A nanobody against ribosome-binding factor A, worked residue by residue

The most distinctive feature of this site is a tryptophan held out on a loop, with an acidic residue just before it and another a few positions on. It belongs to ribosome-binding factor A from Terriglobia, a protein of a family that helps bacteria mature the small ribosomal subunit. The binder is a nanobody, a single antibody domain that meets its target mainly through three loops, CDR1, CDR2 and CDR3. Every structure and every binding effect described here was computed, not measured in a laboratory.

Target sequence: MIVPIAATKLPQINAVITEVVTELSPDVVHIRYDIAHDWSGDLAIFFRVLLSDEAGNSRLQDVTTKLVRRLEERLDFPEMGLFAYYNFRSVSEQAVLQEKSWA

Starting binder sequence: QVQLQESGGGLVQAGGSLRLSCAASGNISSAEAMGWYRQAPGKEREFVAAIGALDRTNYADSVKGRFTISRDNAKNTVYLQMNSLKPEDTAVYYCASNLGEYWGQGTQVTVSS

Backbone model:
């Protein structure tokens, strides 16, 4: 059975997420993700990043730029065969939307 | 909350060009994945283009080389430059964000032969 390179990297991805969430606490509350094919059929990682209200309301660009930089410095997504996509939501936005994949 | 408003659609002759704009209101990051989709009469909505963090882009095969997605972070606006338009590009074009959770109302593009 052939296993995509990305599947062998899940422990590394999870470890880096834990480090980055800790480093950017309390601005980054948690990160969820899925690995799936994108719209062009390429394998991708889809990040769902939950932010504190303060970060999301008043420091969104700074916090999200730091987050992407920290993740991509430690995770070479092209080498893993992955495109990376990011979406962001604040705690208050999630409380209204209540979508399970962001919980 | 993010609200999206498309503009720039219209009627154009085959071989022509249009530039669609998607103005995002509310608090949206330049790293957010944004996309364009289209729906022709009687067809399902299909992917056209996406732009993500670090301005990485992805395109449907049918538009590669003709369409360019871009972003102006200062204006909170995403663009779709459509060149070498064909009648089969006729559709309502929708801007979307957050993995398709937020959608604009759509803008009509009609390409006549």
């Amino acid at each position: 059975m052939i296993v995509p390179i990305a599947a062998t990297k899940l422990p590394q991805i999870n470890a880096v997420i834990t480090e980055v969430v800790t480093e950017l606490s309390p601005d980054v509350v948690h990160i969820r993700y899925d690995i799936a094919h994108d719209w062009s059929g390429d394998l991708a990682i889809f990040f769902r990043v939950l932010l504190s209200d303060e970060a999301g309301n008043s420091r969104l660009q700074d916090v999200t730029t730091k987050l992407v930089r920290r993740l991509e410095e430690r995770l070479d997504f092209p080498e893993m065969g992955l495109f990376a996509y990011y979406n962001f939501r604040s705690v208050s936005e999630q409380a209204v939307l209540q979508e399970k994949s962001w919980a | 909350q993010v609200q999206l408003q498309e503009s720039g659609g219209g009627l154009v002759q085959a071989g022509g060009s249009l530039r669609l704009s998607c103005a995002a209101s509310g608090n949206i990051s330049s790293a957010e994945a944004m996309g364009w989709y289209r729906q022709a009469p009687g067809k399902e909505r299909e992917f056209v283009a996406a732009i993500g963090a670090l301005d990485r882009t992805n395109y449907a095969d049918s538009v590669k080389g003709r369409f360019t997605i871009s972003r102006d972070n200062a204006k909170n606006t995403v663009y779709l430059q459509m060149n070498s338009l064909k009648p089969e590009d006729t559709a309502v074009y929708y801007c979307a964000s957050n993995l398709g959770e937020y959608w604009g109302q759509g803008t009509q593009v009609t390409v006549s032969s």

Residues are numbered sequentially along each chain, not by an antibody scheme. The tryptophan is the target's Trp39, and its acidic neighbors are Asp38 and Asp42. Around them lie strand residues, including Phe46, Phe83, Tyr85 and Phe88, and a helical face running from Gly56 to Glu72. In the starting model, CDR1 lay along the helix and the strand end near Phe88, CDR2 reached Asp38, Tyr86 and Glu72, and CDR3 touched Phe46 and Asn87.

The first step was Y102R, at the end of CDR3. Provided Y102R was present, the binder's hold on the target was predicted to tighten. Tyr102 had made no steady contact with the target. Arg102 lightly touched the target's Phe88, Glu93 and Leu97, and the neighboring Glu101 gained a hydrogen bond to the target's Trp102, while Asn27 lost one to the backbone of Gly56. Arginine's positive charge probably suits the surroundings of Glu93, though contacts this light explain the gain only in part. The swap was carried forward.

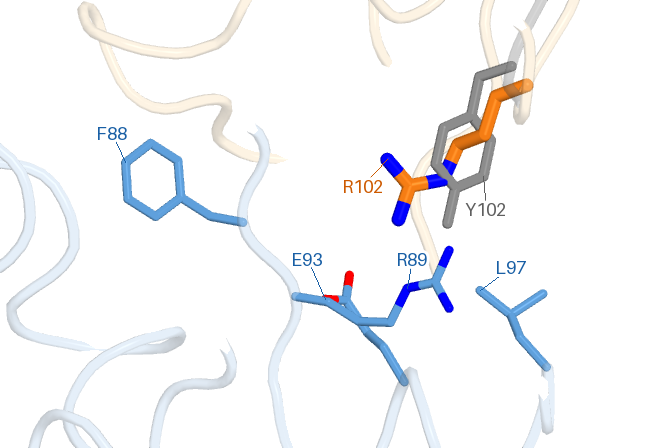
Close-up of Y102R, with the old side chain in gray, the new one in orange and the target's Phe88, Arg89, Glu93 and Leu97 in blue. In every panel, a dashed line is a polar contact in that particular model; the text follows the consensus of the predictions, so the two can differ.

The next step combined A31Q in CDR1 with G52L and N58K in CDR2. A31Q+G52L+N58K was expected to strengthen the complex with the target, and by a large margin. The binder settled into a shifted pose. Where Ala31 had rested on Phe88, Gln31 also reached Thr64, Thr65 and Val68, with a hydrogen bond to Thr65. Leu52 lay against Tyr85, which Gly52 had not steadily touched. Asn58 had hydrogen-bonded to Asp38, Ser40 and Tyr85; Lys58 formed salt bridges with Asp38 and Asp42 and lay against Trp39 and Phe83. A positive charge between two acids is a likely contributor, but the three swaps came together and the credit could not yet be divided. All three joined the current lead.

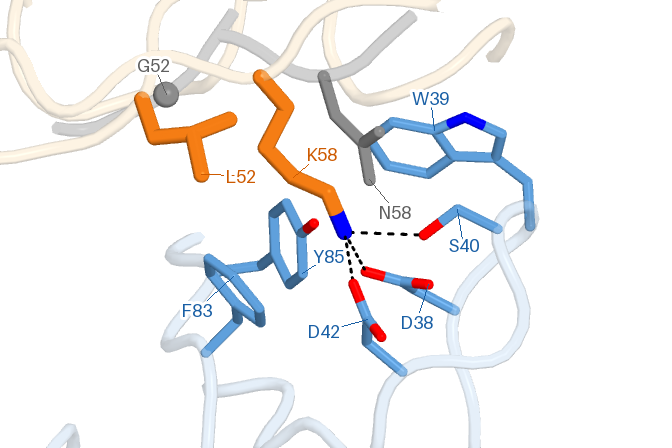
Close-up of N58K and G52L, with the target's Asp38, Trp39, Ser40, Asp42, Phe83 and Tyr85.

A33G followed, at the end of CDR1. For the A33G variant, the interface with the target was predicted to bind worse than in the current lead. Ala33 had only brushed Tyr85, and Gly33 only brushed Tyr86, while Leu99 gained a contact with Phe46. Glycine gives up a small nonpolar methyl group, but these contacts do not really account for the drop. Ala33 stayed.

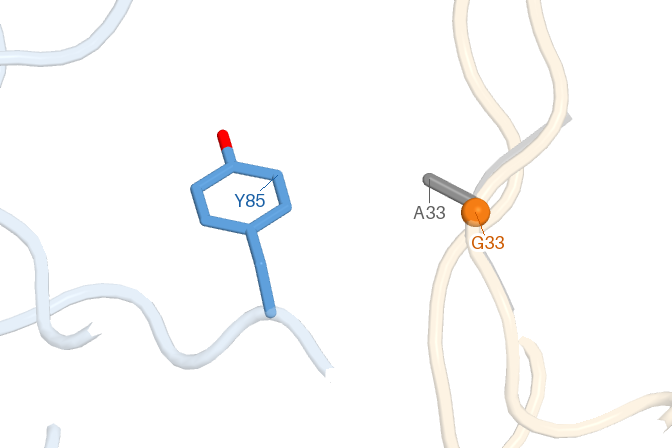
Close-up of A33G, with the target's Tyr85.

K58P returned to CDR2. Carrying K58P, the binder was predicted to bind worse than the current lead. Lys58's salt bridges with Asp38 and Asp42, its hydrogen bond to Ser40 and its contacts with Trp39 and Phe83 all vanished, and Pro58 touched nothing steadily. Asn27 also let go of Gly56 and Leu60. Proline has no charge to offer the two acids, which probably explains much of the loss. The swap was dropped.

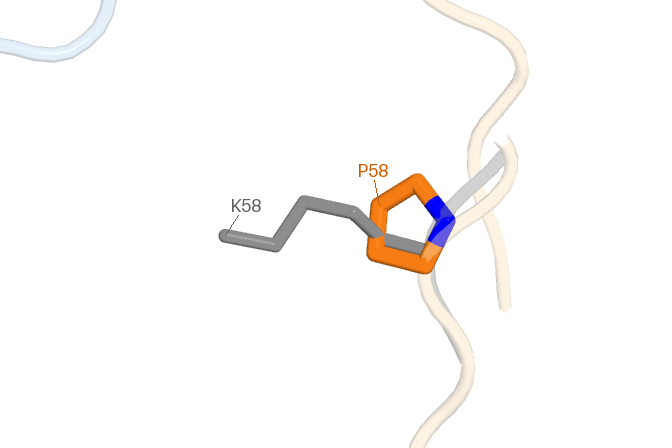
Close-up of K58P, with the old binder laid onto the new pose; no target residue is close enough to be drawn.

K58N put the original asparagine back at that position, leaving the rest of the lead intact. The K58N variant, modelled in complex with the target, was seemingly a weaker binder. Asn58 kept hydrogen bonds to Asp38 and Ser40 and a contact with Phe83, but lost both salt bridges and the contact with Trp39. A neutral side chain probably answers this acidic pair less well than a charged one. The comparison isolates position 58: in this setting, lysine was predicted to serve better than asparagine. Lys58 was kept.

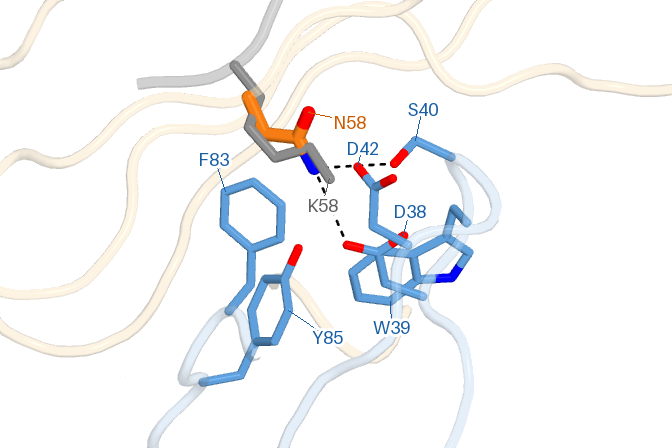
Close-up of K58N, with the target's Asp38, Trp39, Ser40, Asp42, Phe83 and Tyr85.

The next step joined N27H and I28L in CDR1 with N98S in CDR3. Computed against the current lead, N27H+I28L+N98S came out about flat for binding. Asn27 had bonded to the backbone of Gly56 and rested on Leu60; His27 lay against Asn57 instead. Leu28 kept the backbone hydrogen bond to Gln61 that Ile28 had made. Ser98 gained a hydrogen bond to Asn87, where Asn98 had made only light contact. Gains and losses may have offset each other. The lead was unchanged.

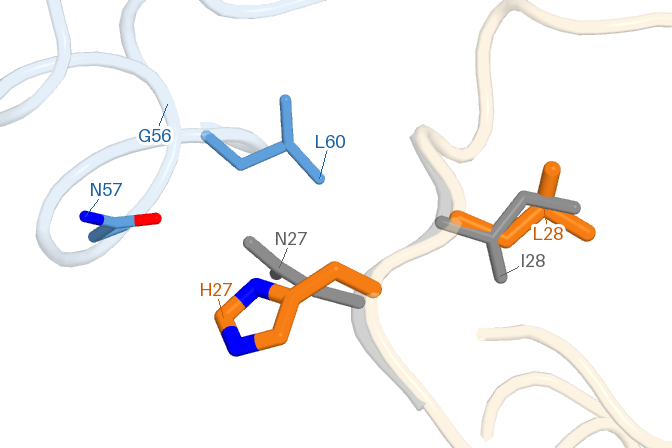
Close-up of N27H and I28L, with the target's Gly56, Asn57 and Leu60.

S30P in CDR1 was then paired with N98H in CDR3. Provided S30P+N98H was present, the binder's hold on the target was predicted to stay about the same. Ser30 had made two hydrogen bonds to Gln61, one from its backbone and one from its side chain. Pro30 made neither and simply lay against Gln61, while His98 touched Asn87 as lightly as asparagine had. The new contact with Gln61 may have made up for the lost bonds, as may one that Ala33 gained with Tyr85. The pair was not adopted.

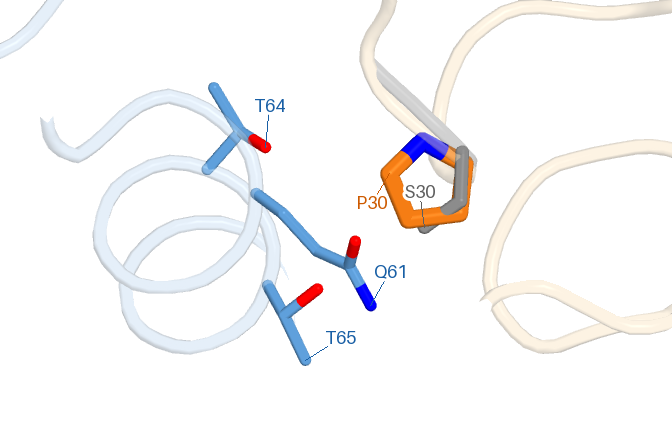
Close-up of S30P, with the target's Gln61, Thr64 and Thr65.

L99A trimmed a side chain in the middle of CDR3. L99A was expected to leave the complex with the target about unchanged. Leu99 had rested on Trp39 and Tyr85; Ala99 kept Trp39 but lost Tyr85. Ala33 picked up Tyr85, and Lys58 lost its contact with Trp39. Leucine's extra bulk apparently added little here. Leu99 remained in the lead.

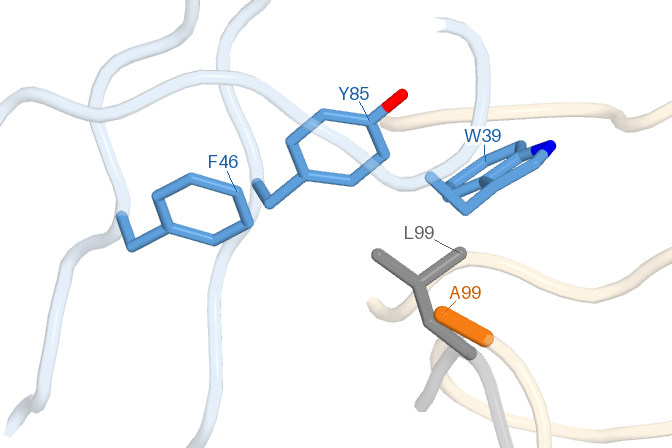
Close-up of L99A, with the target's Trp39, Phe46 and Tyr85.

S30R placed a long, charged side chain where S30P had placed a rigid one. For the S30R variant, the interface with the target was predicted to bind about as well as before. Arg30 kept the backbone hydrogen bond to Gln61 and exchanged the side-chain bond for a packing contact with the same residue. With Gln61 still engaged and no acidic partner found, the added charge probably had little to gain. Ser30 stayed.

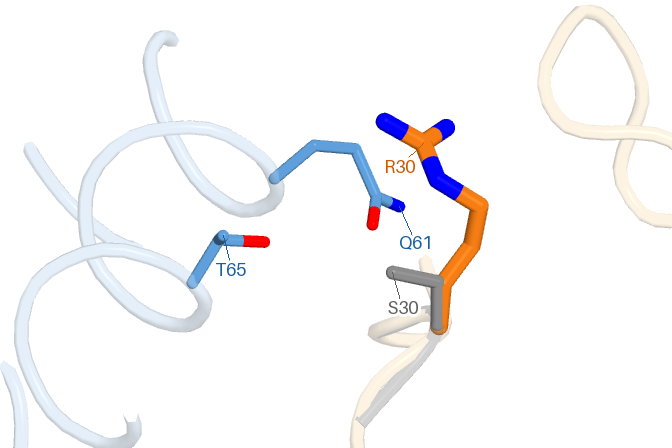
Close-up of S30R, with the target's Gln61 and Thr65.

L54H came next, in CDR2. Carrying L54H, the binder was predicted to bind about like the current lead. Leu54 had rested on Val68 and Glu72; His54 gave up Val68 for a hydrogen bond to Glu72. Elsewhere, Glu32 and Ala33 gained bonds to Asn87 and Tyr86, while Asn27 and Gln31 lost theirs to Gly56 and Thr65. A polar contact seems to have stood in for a greasy one. Leu54 was retained.

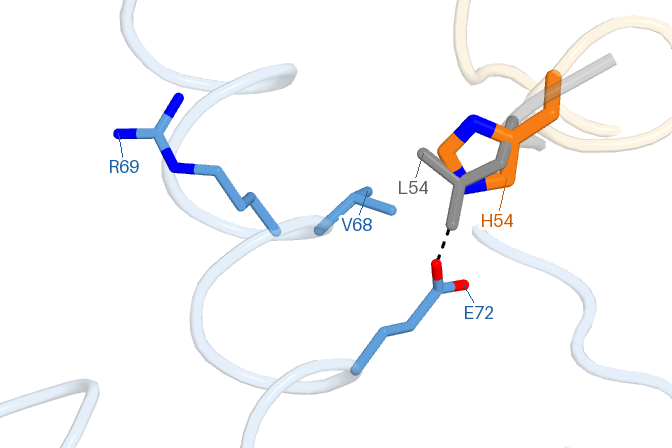
Close-up of L54H, with the target's Val68, Arg69 and Glu72.

E101Y changed CDR3 beside Arg102. The E101Y variant, modelled in complex with the target, was seemingly about equal as a binder. In the current lead Glu101 only grazed Asn87, and Tyr101 only grazed the target's Glu99. With so little contact before or after, there was probably little to win or lose. Glu101 was kept.

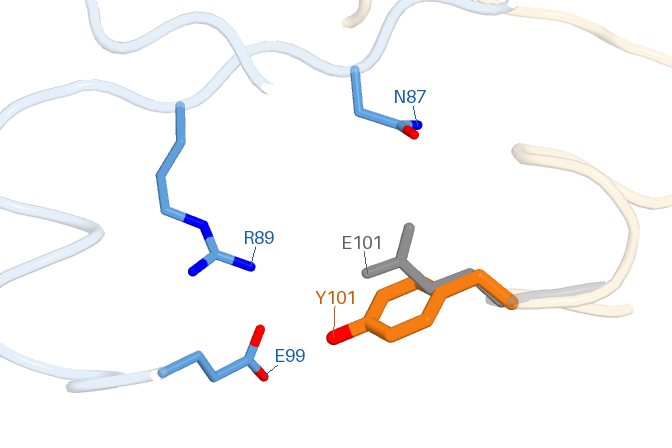
Close-up of E101Y, with the target's Asn87, Arg89 and Glu99.

S29H in CDR1 was then joined with A50W at the start of CDR2. Computed against the current lead, S29H+A50W was strongly negative for binding. His29 still rested on Leu60 and Phe88 but lost Ser29's contact and hydrogen bond with Thr64. Trp50 rested on Trp39, just as Ala50 had, and Asn27 lost Gly56 and Leu60. Tryptophan's much greater bulk may have been hard to house, but the contacts do not explain so large a drop, and neither swap was tested alone. Both were set aside.

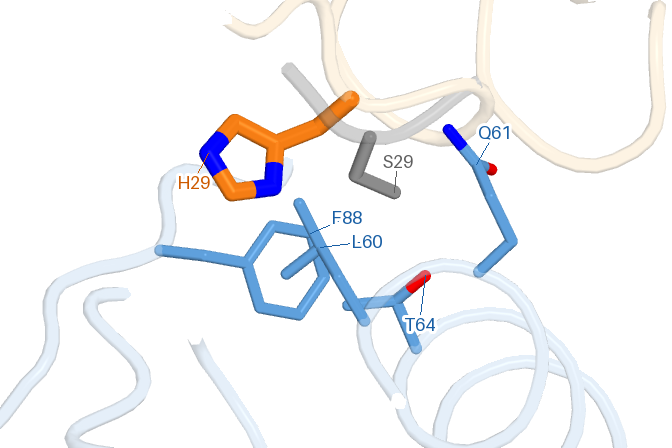
Close-up of S29H, with the target's Leu60, Gln61, Thr64 and Phe88.

The next step joined S29Q and Q31T in CDR1 with L54I in CDR2. Provided S29Q+Q31T+L54I was present, the binder's hold on the target was predicted to loosen. Gln29 kept Leu60 and the bond to Thr64 but lost Phe88. Thr31 kept Thr64 and Val68 but lost Phe88 and Thr65, including the hydrogen bond. Ile54 kept Glu72 but lost Val68. Threonine's shorter reach may have mattered, though the blame cannot be divided among the three. The lead stood.

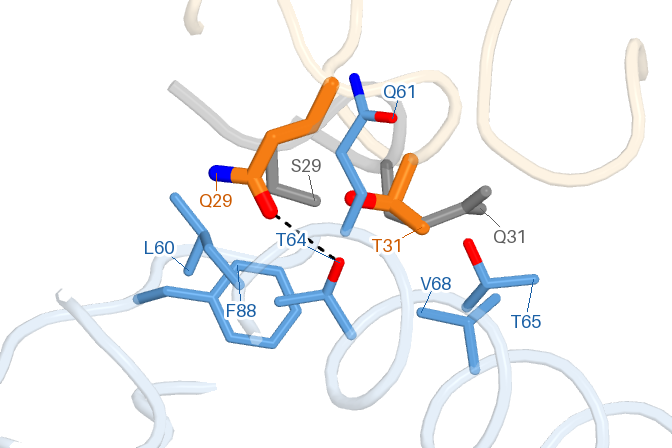
Close-up of Q31T and S29Q, with the target's Leu60, Gln61, Thr64, Thr65, Val68 and Phe88.

A53V in CDR2 was then paired with L99D in CDR3. A53V+L99D was expected to strengthen the complex with the target. Val53 kept Ala53's contact with Tyr86 and added Val68. Leu99 had touched Trp39 and Tyr85; Asp99 touched both, along with Asp38 and Phe46, and its side chain hydrogen-bonded to the backbone of Trp39. That bond may help offset the nearness of Asp38, whose like charge should repel it. Glu32 lost contacts with Asn87 and Phe88, and the two swaps were not separated. Both were carried forward.

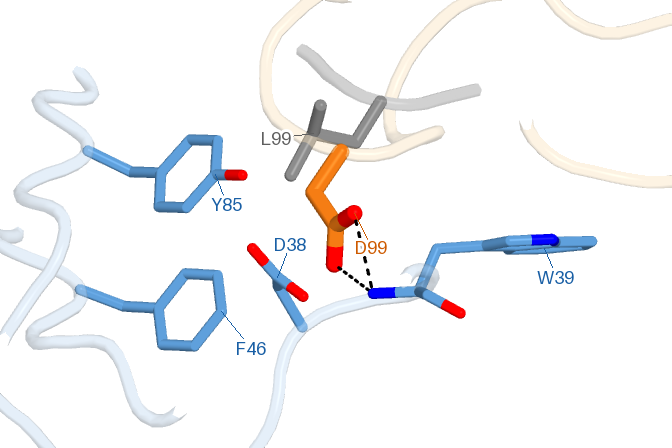
Close-up of L99D, with the target's Asp38, Trp39, Phe46 and Tyr85.

D99R reversed the charge at that CDR3 position. For the D99R variant, the interface with the target was predicted to bind worse than in the new lead. Arg99 made no steady contact, so the bond to Trp39's backbone and the contacts around it were gone. Tyr37 and Trp103 also came away from Trp39, though Phe47 gained it. Opposite charge alone might have favored arginine near Asp38, so the lost contacts are the likelier reason. Asp99 stayed.

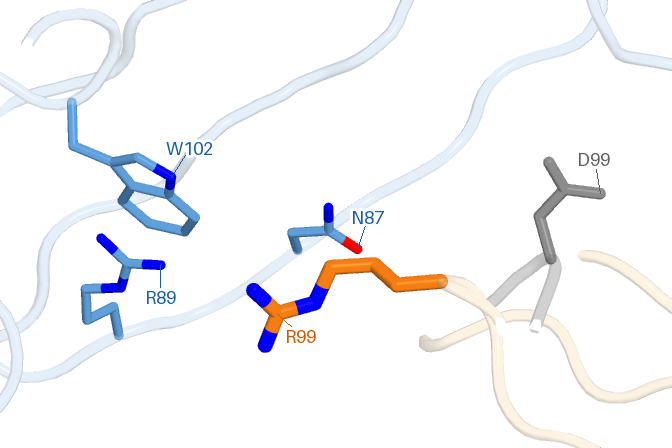
Close-up of D99R, with the old binder laid onto the new pose and the target's Asn87, Arg89 and Trp102.

R56S shortened a side chain in CDR2. Carrying R56S, the binder was predicted to bind worse than the current lead. Arg56 had lain against Pro78 and Phe83, with its side chain hydrogen-bonded to the backbone of Leu82. Ser56 reached none of them, probably because it is too short. Arg56 was kept.

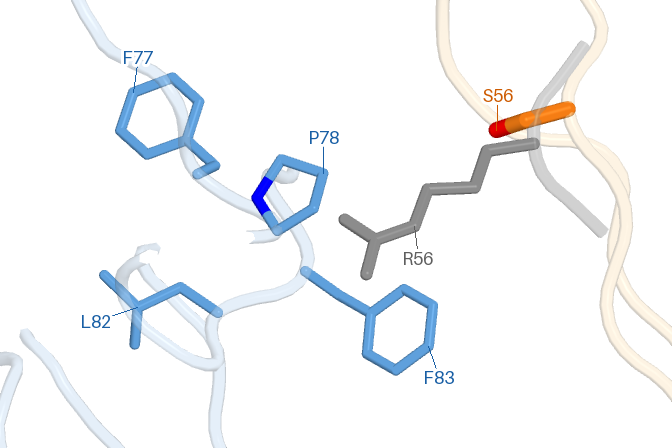
Close-up of R56S, with the target's Phe77, Pro78, Leu82 and Phe83.

The best design overall therefore carried Y102R, A31Q, G52L, N58K, A53V and L99D, and was predicted to bind far better than the starting binder.

Final binder sequence: QVQLQESGGGLVQAGGSLRLSCAASGNISSQEAMGWYRQAPGKEREFVAAILVLDRTKYADSVKGRFTISRDNAKNTVYLQMNSLKPEDTAVYYCASNDGERWGQGTQVTVSS

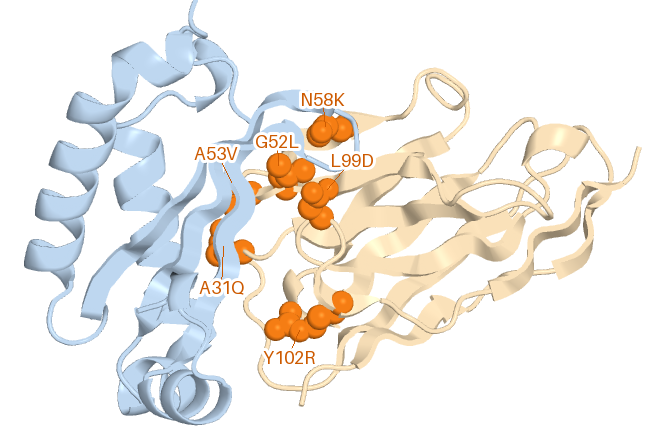
The whole final complex, with the target in pale blue, the binder in pale orange and the side chains that differ from the start as orange spheres.

What this target wants, as far as the predictions go, is a binder that answers the acids beside Trp39 and keeps close to the surface around them. Position 58 carries the clearest lesson: they favor lysine, between Asp38 and Asp42, over asparagine or proline. Position 56 favors a long arginine that reaches Leu82 and Pro78, not a short serine. At position 99, aspartate was favored over arginine, while leucine and alanine scarcely differed; aspartate's advantage over leucine was seen only alongside A53V. Arginine was favored over tyrosine at 102, and alanine over glycine at 33.

Gln31, Leu52 and Val53 sit well in the final model, but their separate worth remains unproven. Positions 30 and 101 tolerated change, as did 54 when histidine was tried alone; 27, 28 and 98 did so in combination. The predictions advise against losing the positive charge at 58 or the reach at 56. They also urge caution with tryptophan at 50 and with replacing Ser29, though those swaps were only seen in company.